The target is a colicin immunity domain-containing protein from Xanthomonas.

Target sequence: MKNRLGTYIDLLSGFVNGNVGALDFQKAYLEKFKKETARLDESIYNLLDAFFGDVDAYTDDQELLRENPSYYLDEKALRARASQVMSDLWNRRSARG

Starting antibody Fv, each chain numbered sequentially: VH: EVQLVQSGAEVKKPGASVKVSCKASGYTFTYHQMHWVRQAPGQGLEWMGRISLFRGNTNYAQKFQGRVTMTRDTSISTAYMELSRLRSDDTAVYYCARRNLGYWGQGTLVTVSS VL: QSVLTQPPSVSEAPRQRVTISCSGSSSNIGSKLVHWYQQLPGKAPKLLIYYNNFRPAGVSDRFSGSKSGTSASLAISGLQSEDEADYYCAAIDSSTYDWVFGGGTKLTVL

Folding the sequences together gives this model.
């Protein structure tokens, strides 16, 4: 029943809504995308792949955030980005309809 | 520590090609998209394209379609941008930039003159 | 021709406040996150503000970003001579997913 895109939206929603913590979300998203074998639409793949880099850049280590501020994301930045990704995925679903 | 180190400056004649390298360290190379951005002397920033390092697929700005090729060698964590059929107005500093353009290489000056 | 429109230059006295505007459309600023870059003479651009209004650690709180509709602004308070630089706004285009930049704004501190 639930399509491939819907499973990504559900995962993002859980984090954005606060139901899933940032570290648990990070682990789940990285593992989900690493296992992705479907031939997704190119624009959707590029979005998920770009977000994979954002998720990988998340850290709660304050020293890393201080030392490499242009590389790492804190939780607020990750959540803001995740919200944008949800909107982009939703808009691409709607534009096809 | 995260670093993006680019190859050195180049001088080329019109009609030639140039290939600029960008070696990454301090992060998992294939997890992040690499972008290329150029800046002509006294001009603004111009996005050229990106490469998704997982699968190696690319997206180029329309202006460069047919002249630019972006590749990578994952064994040495290095991305490449090649621009062919060079013209004098391709004289610019060429930058690699990681992911959301949050981190940039030092730039590579390419001068195209006869 | 930059996709995003910025004033070519702005100037203001030390310790004063300046804003740099960035005007786009619904296909970029209106639907996507805005970033700002500072470029000192002879240097690569440096991320200054990302995701509309976030500051990387180490960037002074004298810098702030905002976005309304299809426009964004960078504000710099307490101007100092080391703030003299070129400033660029950037966003993704929602249809192509290309990055698009403003033309840049040269800030002079008089």
């Amino acid at each position: 029943m639930k399509n491939r895109l819907g499973t990504y939206i559900d995962l993002l929603s859980g984090f954005v809504n606060g139901n899933v913590g940032a570290l648990d979300f990070q682990k789940a998203y990285l593992e989900k995308f690493k296992k992705e074998t479907a031939r997704l639409d190119e624009s959707i793949y590029n979005l998920l792949d770009a977000f994979f880099g954002d998720v990988d850049a998340y850290t709660d280590d304050q020293e890393l955030l201080r030392e490499n501020p242009s590389y790492y994301l804190d939780e607020k930045a990750l959540r803001a980005r995740a919200s944008q990704v949800m909107s982009d995925l939703w808009n691409r679903r709607s534009a096809r309809g | 520590e995260v670093q993006l180190v680019q190859s050195g400056a180049e001088v080329k004649k019109p009609g030639a090609s140039v290939k600029v390298s960008c070696k990454a360290s301090g992060y998992t190379f294939t997890y992040h998209q690499m972008h290329w951005v150029r800046q002509a002397p006294g001009q603004g920033l111009e996005w050229m394209g990106r490469i998704s390092l997982f699968r190696g697929n690319t997206n180029y700005a329309q202006k460069f379609q047919g002249r630019v090729t972006m590749t990578r060698d994952t064994s040495i964590s290095t991305a490449y941008m090649e621009l062919s059929r060079l013209r004098s107005d391709d004289t610019a500093v060429y930058y690699c930039a990681r992911r959301n353009l949050g981190y940039w290489g030092q730039g590579t000056l390419v001068t195209v003159s006869s | 021709q930059s996709v995003l429109t910025q004033p070519p230059s702005v100037s203001e006295a030390p310790r004063q406040r300046v804003t740099i505007s960035c005007s786009g459309s619904s296909s970029n600023i209106g639907s996507k996150l805005v970033h700002w870059y500072q470029q000192l003479p002879g240097k690569a651009p440096k991320l200054l503000i990302y995701y509309n209004n976030f500051r990387p650690a180490g960037v002074s709180d004298r810098f702030s970003g905002s976005k309304s509709g299809t426009s964004a602004s960078l504000a710099i308070s307490g101007l100092q001579s080391e703030d003299e630089a070129d400033y660029y706004c950037a966003a993704i285009d929602s249809s192509t997913y290309d990055w698009v930049f403003g033309g840049g704004t040269k800030l002079t501190v008089l």

All structures and effects on binding here are computed predictions, not measurements.

The first candidate is light-chain L33D, replacing a CDR-L1 leucine that rests against target Arg81 and Gln84. The predicted consequence is greatly weakened binding. The complex cannot be modelled with confidence, so the new contacts are unknown. An acid beside an arginine looks attractive, but leucine probably supplies nonpolar packing that aspartate cannot.

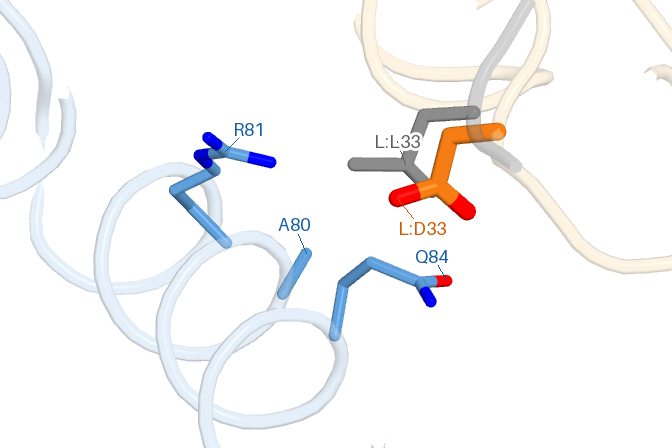
Light-chain L33D with target Ala80, Arg81 and Gln84, showing the old side chain in gray, the new in orange and the target in blue. In every panel, a dashed line is a polar contact in that particular model; a bond that most other predictions lack is treated as absent in the text.

Heavy-chain S52N replaces a CDR-H2 serine that hydrogen-bonds to target Asp49. The modelling suggests much looser binding than with the running best. No reliable pose emerges, but since asparagine can also donate hydrogen bonds, the likely trouble is size or geometry.

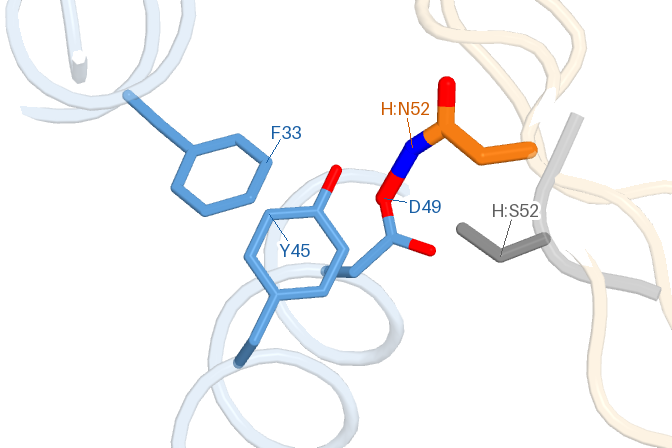
Heavy-chain S52N with target Phe33, Tyr45 and Asp49.

Heavy-chain H32Q changes a CDR-H1 histidine that lies against target Gly53 and Tyr71 and hydrogen-bonds to Asp56 and Tyr71. With it included, the binder is expected to outbind the running best, and the replacement is kept. Glutamine retains the packing and the Tyr71 bond, trading the Asp56 bond for one to the Gly53 backbone. Its flexible amide may fit this helix better.

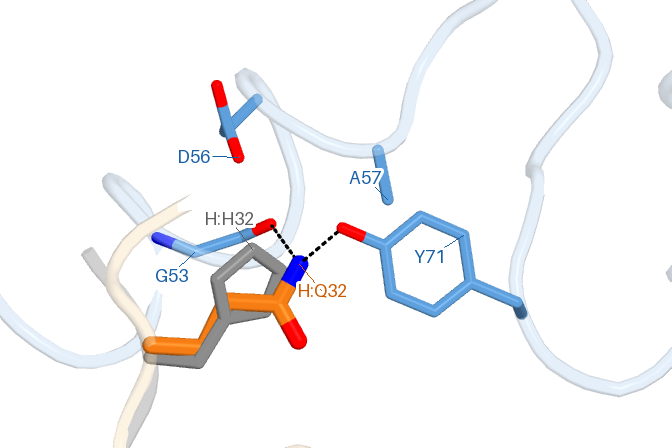
Heavy-chain H32Q with target Gly53, Asp56, Ala57 and Tyr71.

Next come heavy-chain S52Y and F54V with light-chain K32M. The serine bonds to target Asp49, the phenylalanine covers target Lys34 and Phe52, and the lysine forms a salt bridge with target Asp88. Carrying all three, the design is predicted to be a weaker binder than the running best. Tyrosine leans on target Asn46 and Asp49 without the hydrogen bond, valine and methionine make little contact, and heavy-chain Gln33 also loses its Asp49 bond. Any of these losses could contribute.

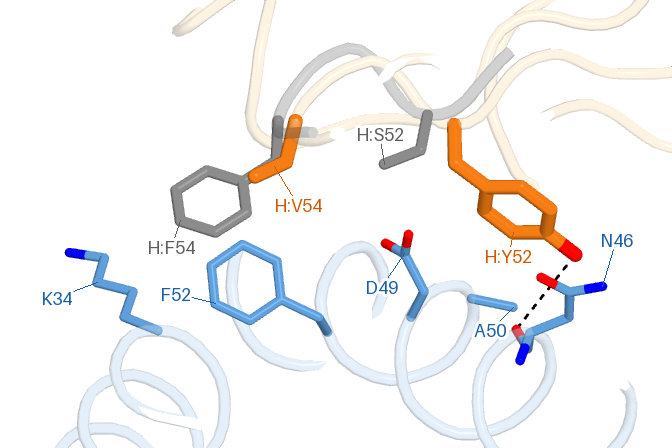
Heavy-chain S52Y and F54V with target Lys34, Asn46, Asp49, Ala50 and Phe52.

Light-chain K32Q changes only that CDR-L1 lysine, which pairs with target Asp88 but also sits near target Arg92. Placed in the running best, it shifts predicted binding favorably and is carried forward. Glutamine holds Asp88 through a hydrogen bond, so relief from repulsion by Arg92 plausibly outweighs the lost salt bridge.

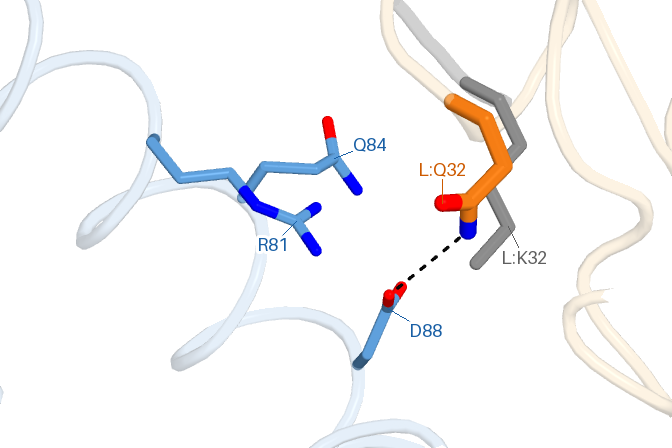
Light-chain K32Q with target Arg81, Gln84 and Asp88.

Heavy-chain Y31W and S52L arrive with light-chain S95D. The tyrosine bonds to target Lys34 and packs against Lys34, Phe52 and Asp56; heavy-chain Ser52 bonds to target Asp49; light-chain Ser95 grazes target Ser43 and Arg92. The computed result is greatly weakened binding. Tryptophan and leucine pack against the old partners without the hydrogen bonds, and aspartate finds no lasting partner. Position 52 is a suspect, given S52N, but is not isolated here.

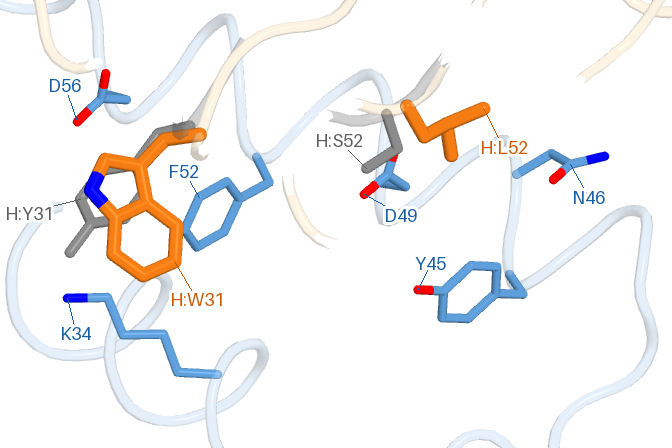
Heavy-chain Y31W and S52L with target Lys34, Tyr45, Asn46, Asp49, Phe52 and Asp56.

Heavy-chain Y103F removes the hydroxyl from a CDR-H3 tyrosine touching target Ser70 and Tyr71. The modelled complex suggests essentially unchanged binding, so tyrosine stays. Phenylalanine makes no persistent contact, implying that this packing contributes little.

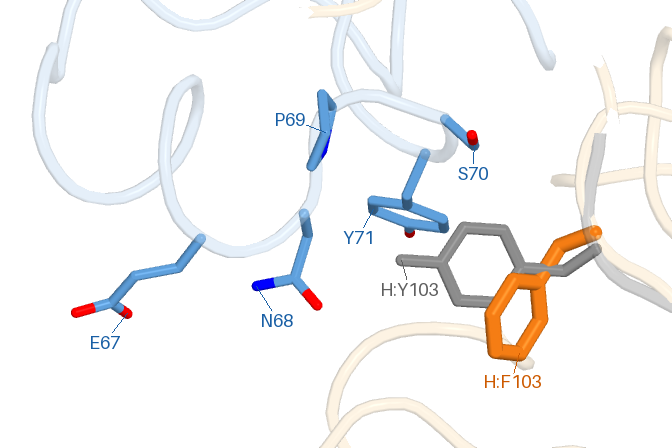
Heavy-chain Y103F with target Glu67 through Tyr71.

Heavy-chain R50Y replaces a CDR-H2 arginine that just brushes target Asn46. With this replacement, the binder is expected to track the running best closely, and it is not adopted. Tyrosine is equally peripheral, and a few contacts lost elsewhere, including the bond from heavy-chain Asn59 to target Glu42, have no evident cost.

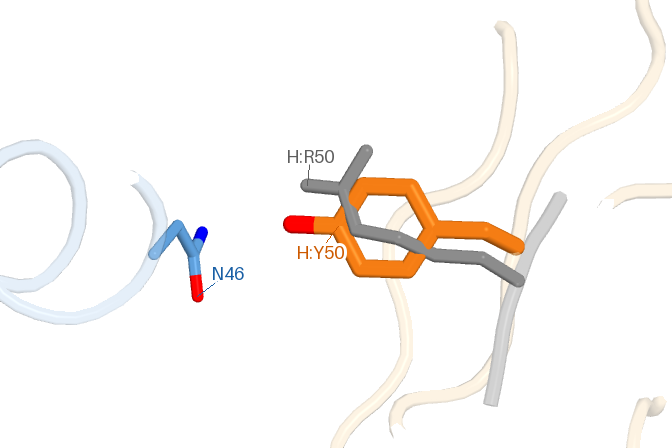
Heavy-chain R50Y with target Asn46.

Heavy-chain Y27S, R98M and L101P come together. In CDR-H1 the tyrosine lies on target Tyr72; in CDR-H3 the arginine lies on target Tyr71 and the leucine has no regular target partner. Carrying these, the design is predicted to be a stronger binder and becomes the running best. Serine and methionine both meet target Tyr71, as does heavy-chain Arg99, while proline stays off the target. Better packing around Tyr71 or a stiffer loop could be responsible, but this candidate cannot separate them.

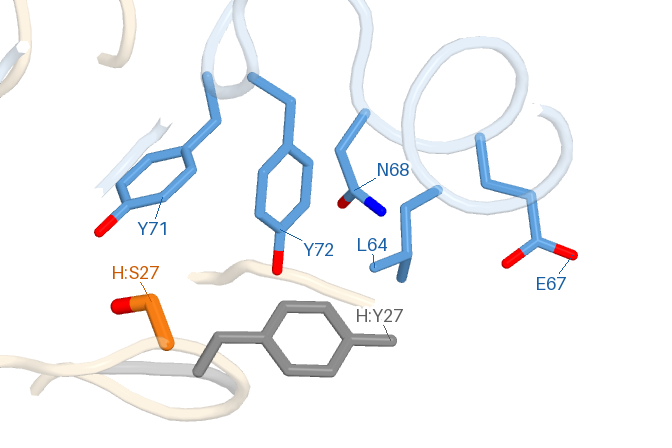
Heavy-chain Y27S with target Leu64, Glu67, Asn68, Tyr71 and Tyr72.

Light-chain S95F changes a CDR-L3 serine whose backbone now bonds to target Arg92. In the running best, it leaves predicted binding about where it was and is not kept. The bond survives, presumably because it does not need the side chain.

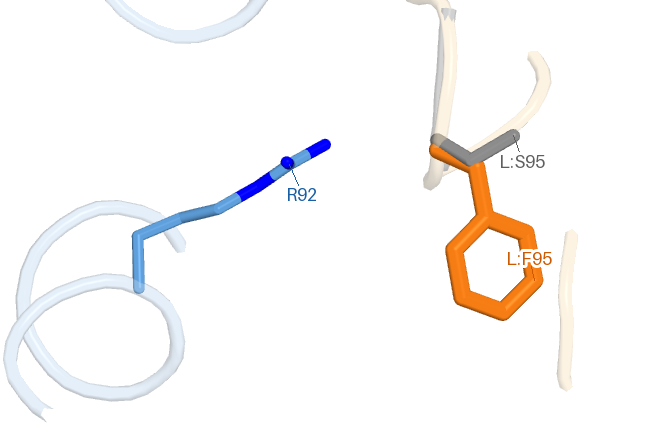
Light-chain S95F with target Arg92.

Heavy-chain G102R replaces a CDR-H3 glycine in glancing contact with target Ser70. The predicted consequence is weakened binding. Arginine bonds to the Ser70 backbone, but heavy-chain Val2 loses its bond to target Asn68, and heavy-chain Arg99 its packing against target Ala57 and Tyr71. The added bulk may unsettle more than the new bond repays.

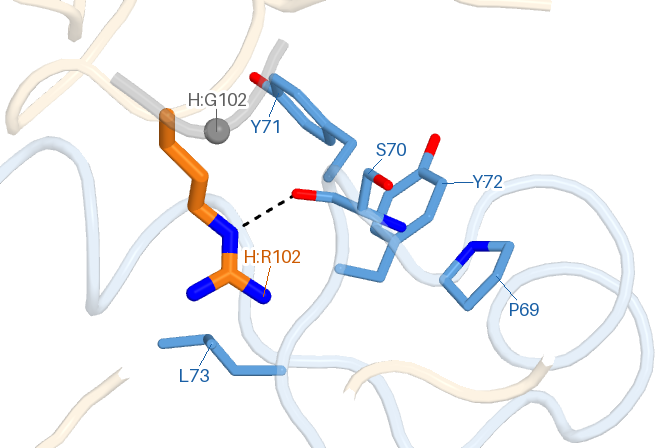
Heavy-chain G102R with target Pro69 through Leu73.

Heavy-chain S27Y and Y31N are joined by light-chain S31A. Heavy-chain Ser27 touches target Tyr71, heavy-chain Tyr31 engages target Lys34, Phe52, Gly53 and Asp56, and the light-chain serine's backbone bonds to target Gln84. The model suggests no real change in binding, so the running best stands. Tyrosine and alanine only skim the target. Asparagine gives up Lys34 but gains a hydrogen bond to Asp56, which may compensate.

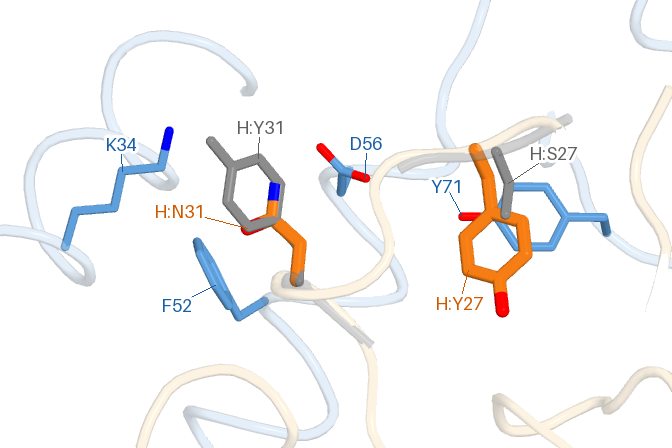
Heavy-chain Y31N and S27Y with target Lys34, Phe52, Asp56 and Tyr71.

Heavy-chain S52I replaces the serine bonded to target Asp49 with a branched hydrocarbon. With it present, the binder is expected to fall far short of the running best. Isoleucine presses against target Tyr45 and Asp49, probably crowding the carboxylate while offering it no hydrogen bond. Every replacement tried here is larger than serine, consistent with a tight, polar site.

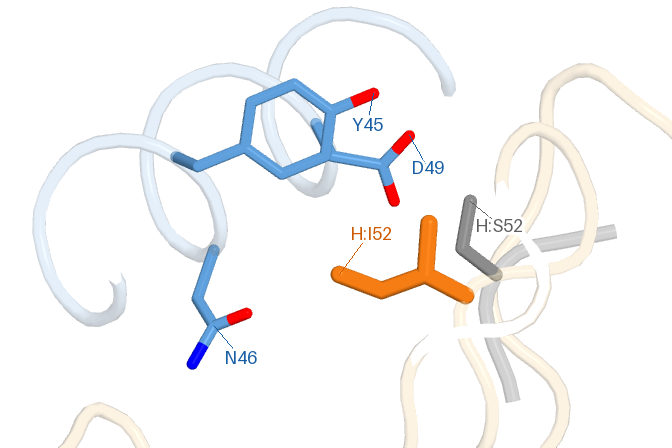
Heavy-chain S52I with target Tyr45, Asn46 and Asp49.

Heavy-chain Y103F is combined with light-chain Y50F and P56M, where the old residues contact target Ser70, Ala77 and Pro69, respectively. Carrying these, the design is predicted to bind much like the running best, and none is retained. All three contacts persist, with the heavy-chain phenylalanine adding target Tyr71 and the methionine adding target Ser70. The two hydroxyls appear dispensable, at least in this combination.

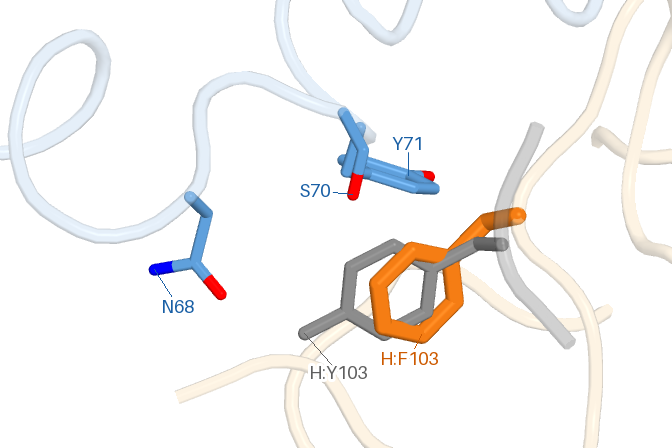
Heavy-chain Y103F with target Asn68, Ser70 and Tyr71.

Heavy-chain S27Y alone restores the original tyrosine where serine touches target Tyr71. Placed in the running best, it leaves computed binding about the same, so serine stays. Tyrosine finds no stable contact. The earlier gain from three replacements therefore probably owes more to heavy-chain R98M, L101P or both.

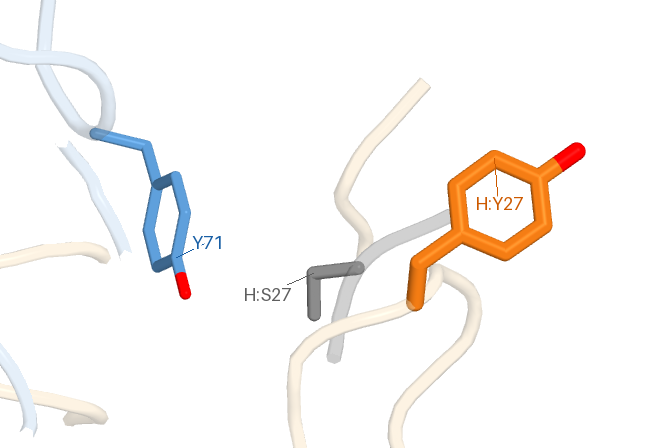
Heavy-chain S27Y with target Tyr71.

Light-chain Y50V replaces a framework tyrosine resting on target Ala77. The predicted result is weakened binding, and tyrosine stays. Valine no longer holds the contact. Since phenylalanine does, the reach of the ring is likely what matters.

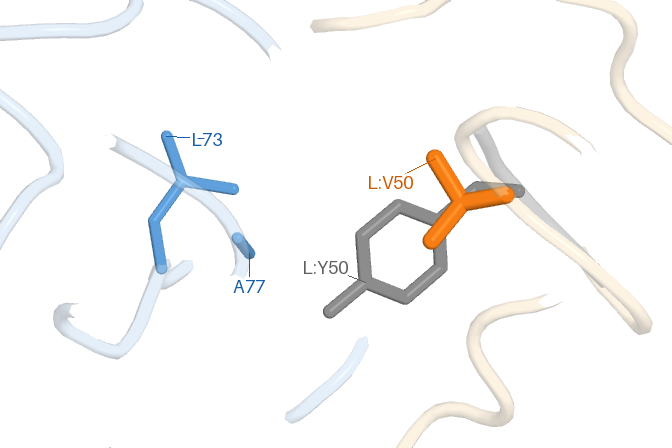
Light-chain Y50V with target Leu73 and Ala77.

The best design overall carries heavy-chain Y27S, H32Q, R98M and L101P with light-chain K32Q. Its interface is modelled confidently, and it is predicted to bind far better than the starting Fv.

Final sequence: VH: EVQLVQSGAEVKKPGASVKVSCKASGSTFTYQQMHWVRQAPGQGLEWMGRISLFRGNTNYAQKFQGRVTMTRDTSISTAYMELSRLRSDDTAVYYCAMRNPGYWGQGTLVTVSS VL: QSVLTQPPSVSEAPRQRVTISCSGSSSNIGSQLVHWYQQLPGKAPKLLIYYNNFRPAGVSDRFSGSKSGTSASLAISGLQSEDEADYYCAAIDSSTYDWVFGGGTKLTVL

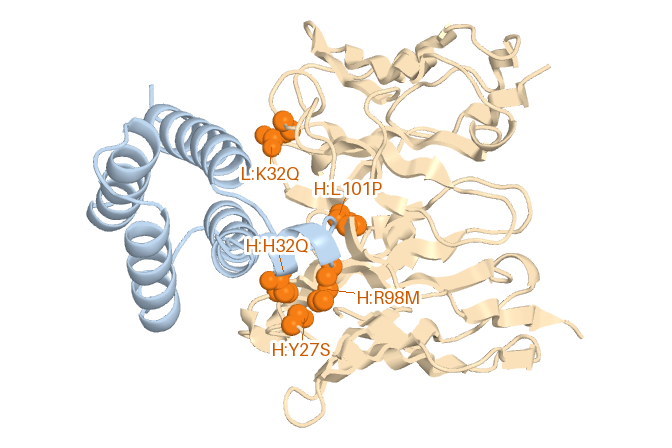
The final complex, with the target in pale blue, the binder in pale orange and side chains that differ from the start as orange spheres.

The predictions favor a small hydrogen-bond donor facing target Asp49, namely serine at heavy-chain 52, and glutamine at heavy-chain 32 to link target Gly53 and Tyr71. They also favor heavy-chain Met98 and Pro101, tested only together, around heavy-chain Arg99, whose salt bridge to target Asp54 is present but untested. On the light chain, they favor neutral, polar glutamine at 32 near target Asp88 and Arg92, leucine at 33 against target Arg81 and Gln84, and an aromatic ring at 50 over target Ala77.

Heavy-chain 27, 50 and 103 and light-chain 95 appear tolerant of the single replacements tried. The predictions argue against larger residues at heavy-chain 52, arginine in place of heavy-chain Gly102, a positive charge at light-chain 32, aspartate at light-chain 33 and a short side chain at light-chain 50.